# Mutating a minibinder against an Actinomycetes chorismate mutase domain-containing protein

The target was a chorismate mutase domain-containing protein from Actinomycetes.

Target sequence: MSIVEVRSQIDLIDEQIVKLLAARQKLVKEAARYKSDEHAVRAPDRRATMMARRREWAITEGVSPDVVGRVYEAMIDSFIDLELQEHARITETSPDG

Starting minibinder sequence: SSEEERRERYREELEELKEELEEIAEEMKEEGFPEMYIEFAESVIRDAESFIENEPTEDNVNSLRINIGALRRLIRKMRQ

The predicted pose of the binder on its target:
Amino acid sequence: MSIVEVRSQIDLIDEQIVKLLAARQKLVKEAARYKSDEHAVRAPDRRATMMARRREWAITEGVSPDVVGRVYEAMIDSFIDLELQEHARITETSPDG
Amino acid sequence: SSEEERRERYREELEELKEELEEIAEEMKEEGFPEMYIEFAESVIRDAESFIENEPTEDNVNSLRINIGALRRLIRKMRQ
């Protein structure tokens, strides 16, 4: 396989990853409706277990656990920020107190 | 207090799990496993040390159990 073909295959995979991120974003925004405050959004009591699960999947698939771990740390931090913004939007758009 | 009792129980569990991880890491080194798995096990050992010192919680205990389980399954598969 040529480098051009390899690069083309990576592009196809990256497009699918973005589509999955879009689906994830929709669910993260929906989850904001069910959370009472910022602490619930951050979910610190479940984060280490959740991250271990992703690294477990990495091992099963033969992907570097370090690569998957770094990707998911950044992804989860980014989506927490987005969820906090959505949670604030929901709270601010209440008709009146 | 019951909170300090819970933290101490979690600390004890983390110590046991850390010892198990150390045995796993040594086993993988002796058998010549891919470096990415040895490095992963060693990073989890460092996490365990931090959890014991700073954050002995149920979530951190659970995370180590998942990591140990995944590494043990890997070892069984690599020996086939």

All structures and binding effects described here were predicted by computation, and none was measured.

1. The first variant carried S63N and L74F in binder helix 3, and it ranked far worse than its parent, the starting design. Ser63 had rested against target Ala48, and Leu74 against target Ile59. With both side chains enlarged, the binder could not be placed reliably. Crowding was a plausible cause, though either mutation could have been responsible.

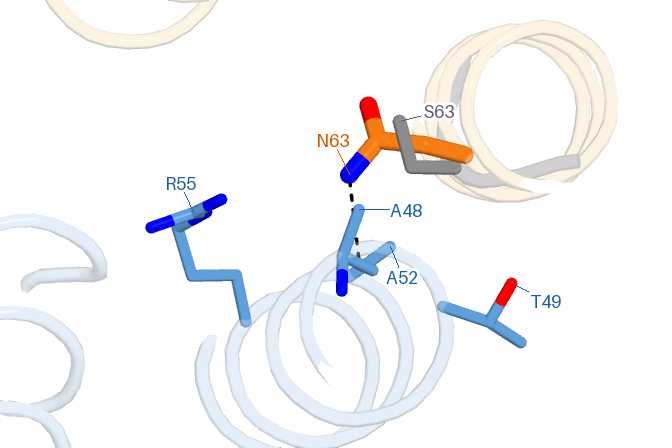
S63N near target Ala48, Thr49, Ala52 and Arg55, with the old side chain in gray, the new one in orange and target residues in blue. Dashes in these pictures mark polar contacts in a single prediction; the text counts only contacts that most of the models share.

2. Combining Y37F in helix 2 with R65E in helix 3 was predicted to weaken binding. Binder Tyr37 had packed against target Ile59 and Pro65, whereas Arg65 had no lasting contact. The variant's binding mode was uncertain, and the effect of losing a hydroxyl could not be separated from that of reversing a charge.

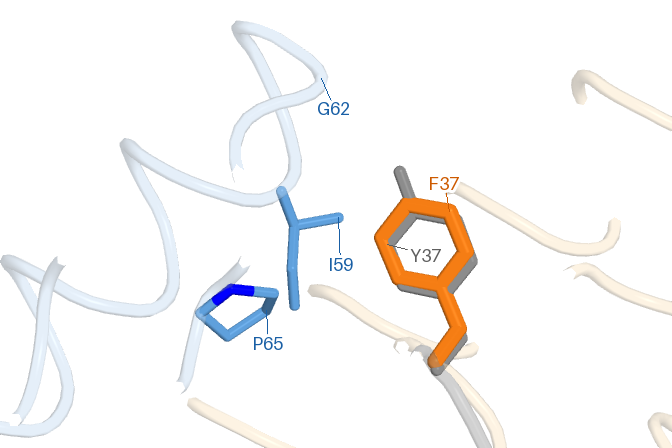
Y37F beside target Ile59, Gly62 and Pro65.

3. F40H in helix 2 and L71M in helix 3 were together predicted to be advantageous. Binder His40 kept the phenylalanine's contacts with target Arg55 and Pro65 but gave up Ile59, which Met71, like the leucine before it, only grazed. Binder Met36 also gained contact with target Val63. A smaller, more polar ring may have suited the arginine's surroundings, although neither mutation was tested alone. This variant became the parent.

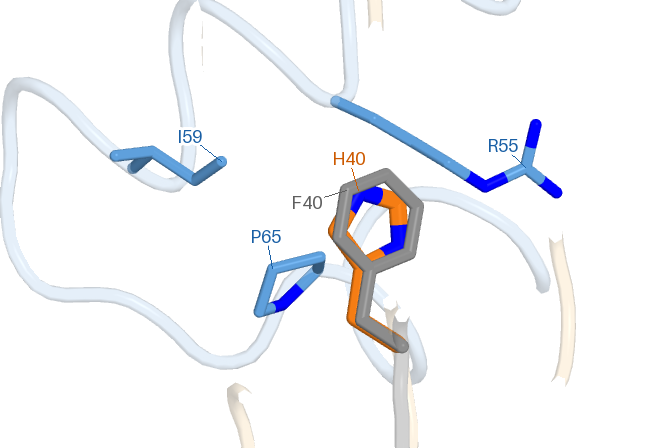
F40H among target Arg55, Ile59 and Pro65.

4. With I66T and A70V in helix 3, the design ranked far worse than the new parent. Binder Ile66 had lain across target Ala52, Arg53 and Glu56, with Ala70 also against that glutamate. No dependable complex emerged. Threonine may have offered the target helix too little nonpolar surface, or the branched valine may have fitted poorly in alanine's place.

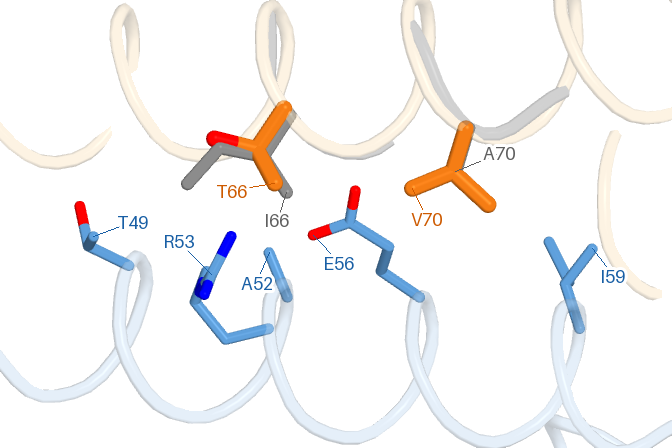
I66T and A70V overlaid on the parent's pose, with target Ala52, Arg53, Glu56 and Ile59.

5. M36Q and H40Y in helix 2, joined by L74A in helix 3, were predicted to be highly damaging. In the parent, Met36 had contacted target Val63 and Ser64, His40 target Arg55 and Pro65, and Leu74 target Ile59. The variant had no well-defined position on the target, perhaps because two hydrophobic contacts were diminished while the ring at position 40 grew.

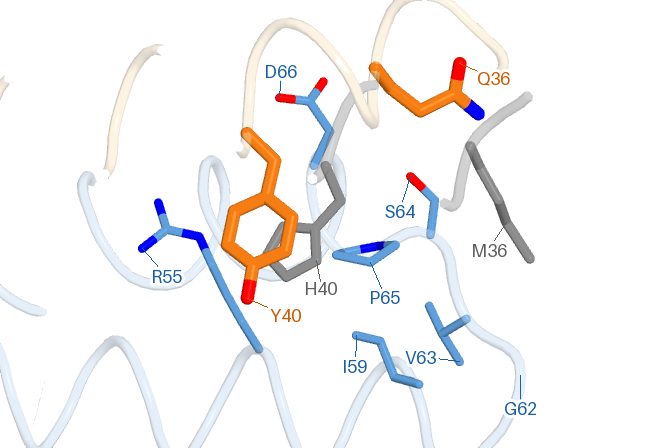
H40Y and M36Q near target Arg55, Val63, Ser64 and Pro65.

6. The combination of H40L, D59W and L74S ranked far worse. Binder Asp59, in helix 3, had nestled against target Asp45, Arg46 and Ala48 and hydrogen-bonded to Thr49 and the backbone of Ala48. A target helix begins there, and a small carboxylate suits the exposed amides of such a turn. Tryptophan probably could not substitute, but the complex was unresolved and two other contact residues had changed too.

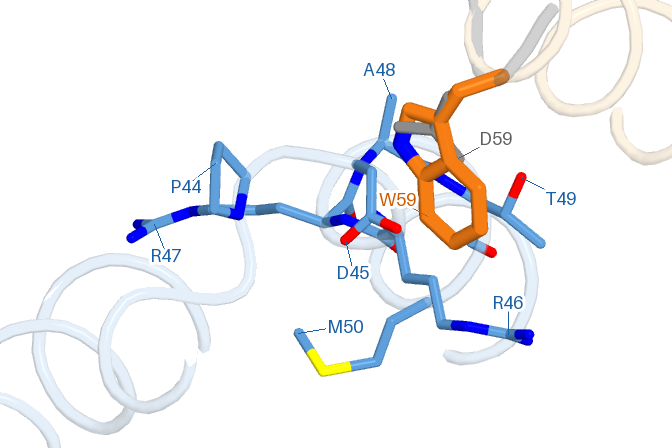
D59W superimposed on the parent's pose, beside target Pro44 through Met50.

7. D59L and R73S, both in helix 3, were predicted to weaken binding greatly. They removed the carboxylate that had bonded to target Ala48 and Thr49, along with the positive charge that had formed a salt bridge with target Glu56. Either loss might explain why no credible docking arrangement was found.

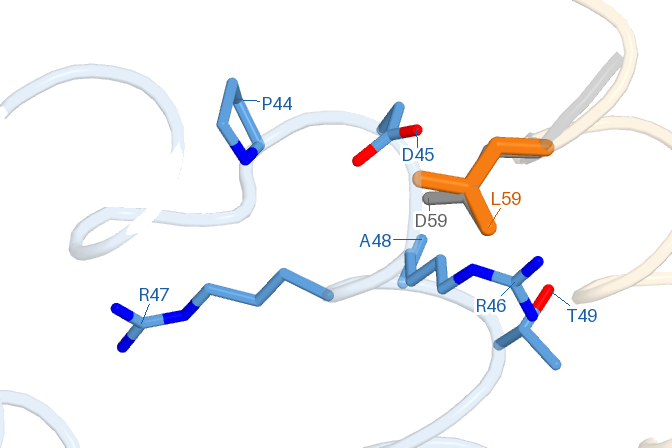
D59L placed on the parent's pose, next to target Pro44 through Thr49.

8. A variant with the adjacent helix 3 mutations I66Q and N67I ranked far worse. Binder Ile66 had covered target Ala52, Arg53 and Glu56, while Asn67 had only brushed target Ala52 and Arg55. The binder's placement became uncertain, suggesting that a hydrophobic side chain at position 67 could not make up for a polar one at 66.

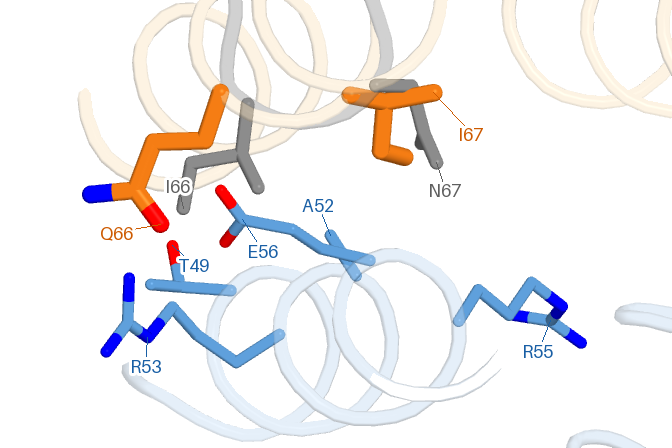
I66Q and N67I overlaid on the parent's pose, facing target Ala52, Arg53, Arg55 and Glu56.

9. N62D with I66L, again in helix 3, was predicted to be damaging. Binder Asn62 had hardly reached target Thr49, but Asp62 formed a salt bridge with target Arg46. So did binder Asp59, which lost contact with target Asp45. Leu66 kept target Ala52 and gained Thr49, but left Arg53 and Glu56. The new charge pairs apparently did not compensate for the altered packing.

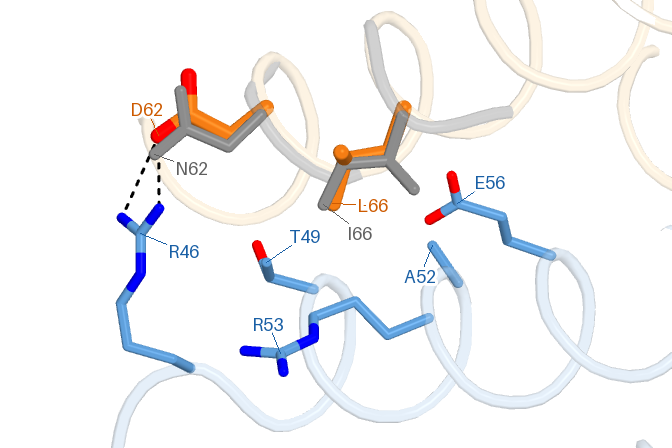
I66L and N62D with target Arg46, Thr49, Ala52, Arg53 and Glu56.

10. Introducing D59A and I66E gave a design that ranked far worse. Alanine could not reproduce the side-chain hydrogen bonds from binder Asp59 to target Ala48 and Thr49. Glutamate put a negative charge where Ile66 had touched target Glu56, possibly causing repulsion, although there was no trustworthy model of the complex to confirm this.

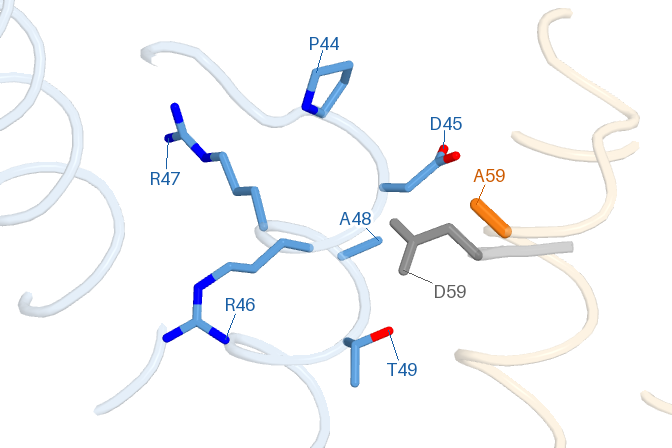
D59A beside target Pro44 through Thr49.

11. D59E and R73K were predicted to be strongly damaging, despite conserving both charges. Binder Glu59 still hydrogen-bonded to target Ala48 and Thr49 and also reached the Arg47 backbone, but its own backbone no longer bonded to Thr49. Lys73 lost the arginine's salt bridge to target Glu56 and found no stable partner. Added packing on target Thr49 from binder Glu59, Ser63 and Ile66 did not rescue the variant, so side-chain geometry seemed to matter beyond charge.

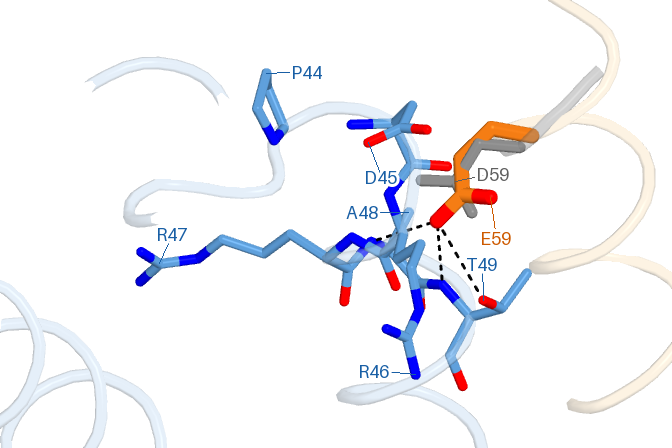
D59E with target Asp45, Arg46, Arg47, Ala48 and Thr49.

12. The pair D59H and L74N ranked far worse than the parent. Histidine replaced the carboxylate at the start of the target helix, and polar asparagine replaced the leucine against target Ile59. Disturbing these widely separated contacts of binder helix 3 may be why the prediction settled on no clear orientation.

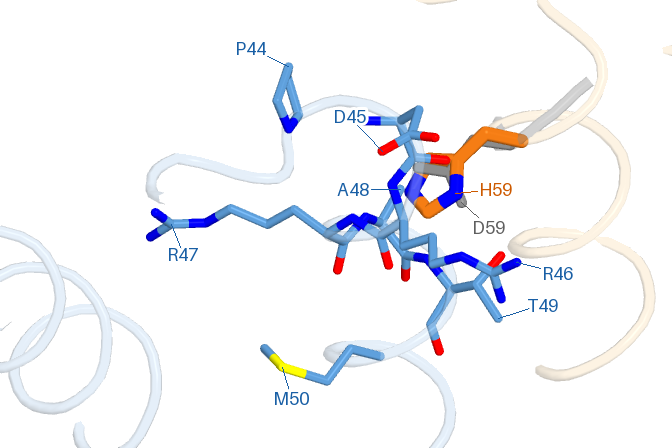
D59H superimposed on the parent's pose, near target Pro44 through Met50.

13. A70G and L74F were predicted to weaken binding markedly. Binder Ala70 and Leu74, a turn apart in helix 3, had met target Glu56 and Ile59 respectively, and their replacements' contacts could not be assigned reliably. Glycine removes a methyl group and tends to destabilize helices, while phenylalanine may have been too bulky. As in variant 1, L74F was not isolated.

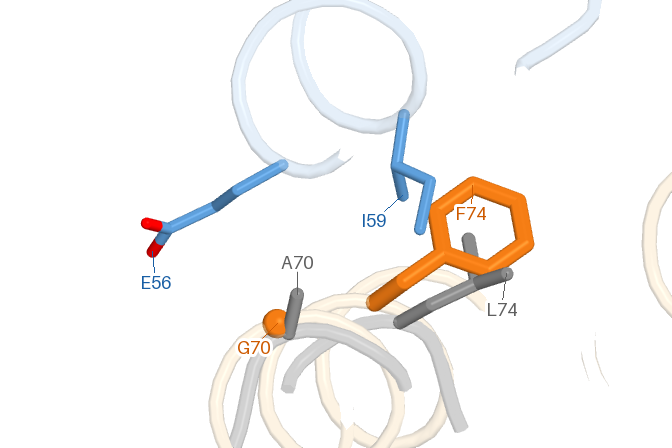
A70G and L74F opposite target Glu56 and Ile59.

14. With D59E, A70K and L74I, all in helix 3, the binder ranked far worse. The mutations lengthened the acid that had bonded to target Thr49, put a long side chain by target Glu56 and shifted the branching next to target Ile59. Lysine could in principle have paired with the target glutamate, but no convincing complex formed, possibly because space was tight.

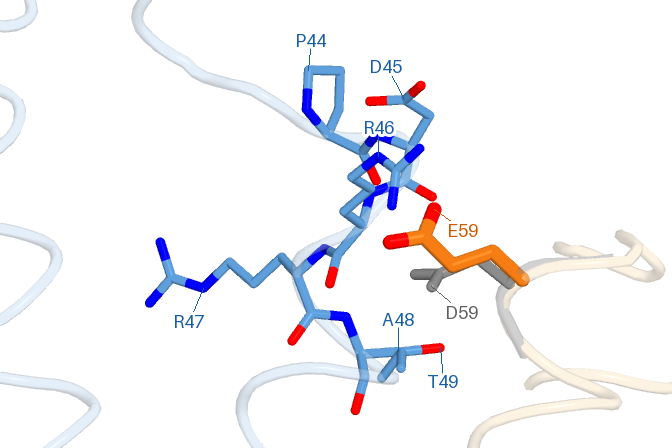
D59E placed on the parent's pose, alongside target Pro44 through Thr49.

15. H40V, N67D and R73L were predicted to be severely damaging. The binder lost the ring that had packed against target Arg55 and Pro65 and the charge that had paired with target Glu56. Any attraction between Asp67 and target Arg55, which Asn67 had lightly touched, seemed insufficient to offset this, and the bound arrangement was left in doubt.

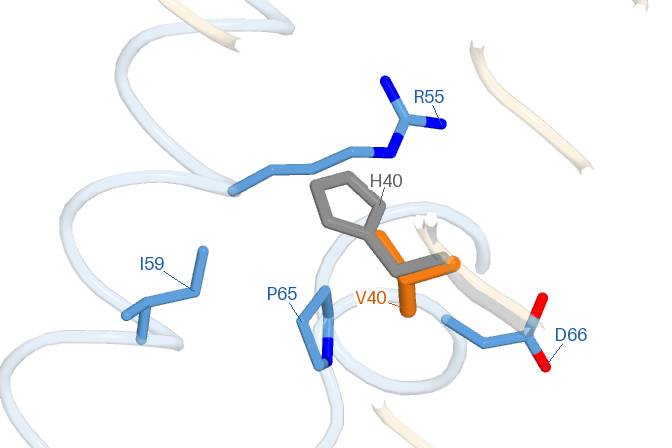
H40V overlaid on the parent's pose, with target Arg55, Ile59, Pro65 and Asp66.

16. N67Y and M71Y in helix 3 were predicted to strengthen binding. Both old side chains had only skimmed the target. Binder Tyr67 now packed against target Ala52 and Arg55 and hydrogen-bonded to the arginine, while Tyr71 and the unchanged Ala70 settled against target Ile59. The rings probably filled unused space, outweighing any repulsion from binder Glu39, now close to target Asp66. This variant became the parent.

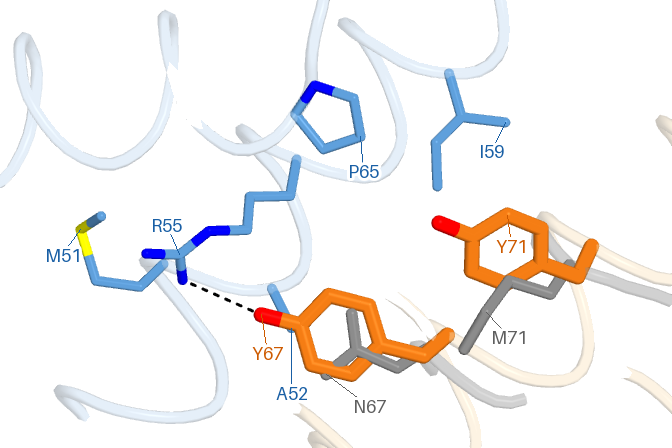
N67Y and M71Y with target Met51, Ala52, Arg55, Ile59 and Pro65.

17. Adding R9M and A25L in helix 1 and A41L in helix 2 produced a design that ranked better, and all three were kept. None of these positions made a persistent target contact before or after, so the contacts did not explain the gain. The more hydrophobic side chains may have improved packing within the binder.

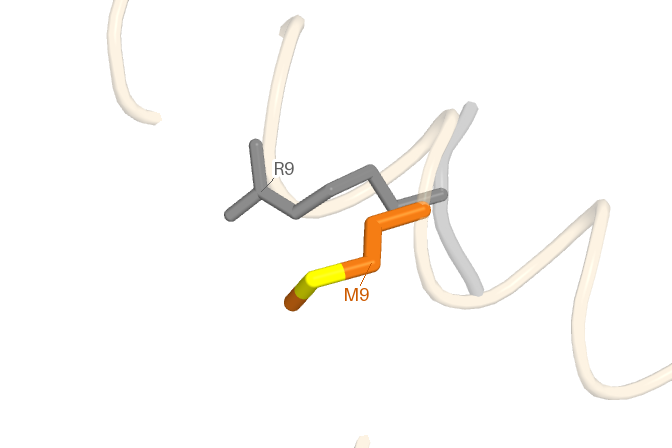
R9M, with no target residue near enough to be drawn.

Variant 17 was the best design overall and ranked far better than the start. It had a confidently predicted interface and carried R9M, A25L, F40H, A41L, N67Y and L71Y, the last reached by way of methionine.

Final sequence: SSEEERREMYREELEELKEELEEILEEMKEEGFPEMYIEHLESVIRDAESFIENEPTEDNVNSLRIYIGAYRRLIRKMRQ

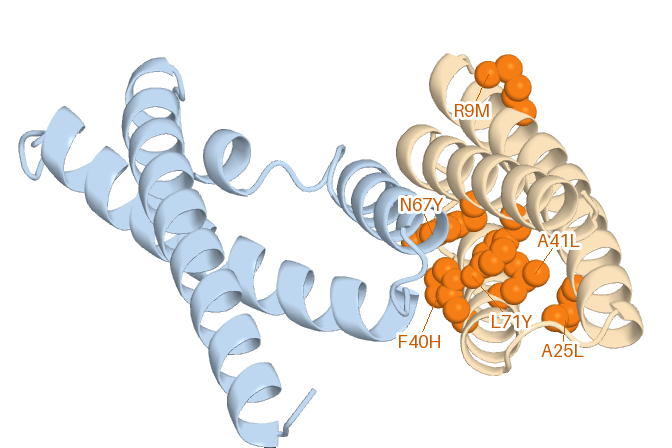
The final complex, with the target in pale blue, the binder in pale orange and side chains that differ from the start as orange spheres.

Against this target, the predictions favored a helix 3 with polar anchors on either side of a largely nonpolar face. Binder Asp59 supplied a short acid to hydrogen-bond with target Arg47 through Thr49, and Arg73 a long basic side chain to pair with target Glu56. The preferred face had a branched, hydrophobic Ile66 against target Ala52, Arg53 and Glu56, small residues at 63 and 70, and Leu74 against target Ile59. There was room for aromatic rings at 67 and 71, reaching target Arg55 and Ile59. From helix 2, Met36, Tyr37 and His40 extended the interface over target Val63, Ser64 and Pro65.

The predictions disfavored replacing binder Asp59 or Arg73, even with the same charge, making positions 36, 66 or 74 polar, enlarging 63 or 70, and reshaping Ile66 or Leu74. Because every variant combined mutations, these preferences were inferred from combinations, with the most repeated support for retaining Asp59, Ile66 and Leu74.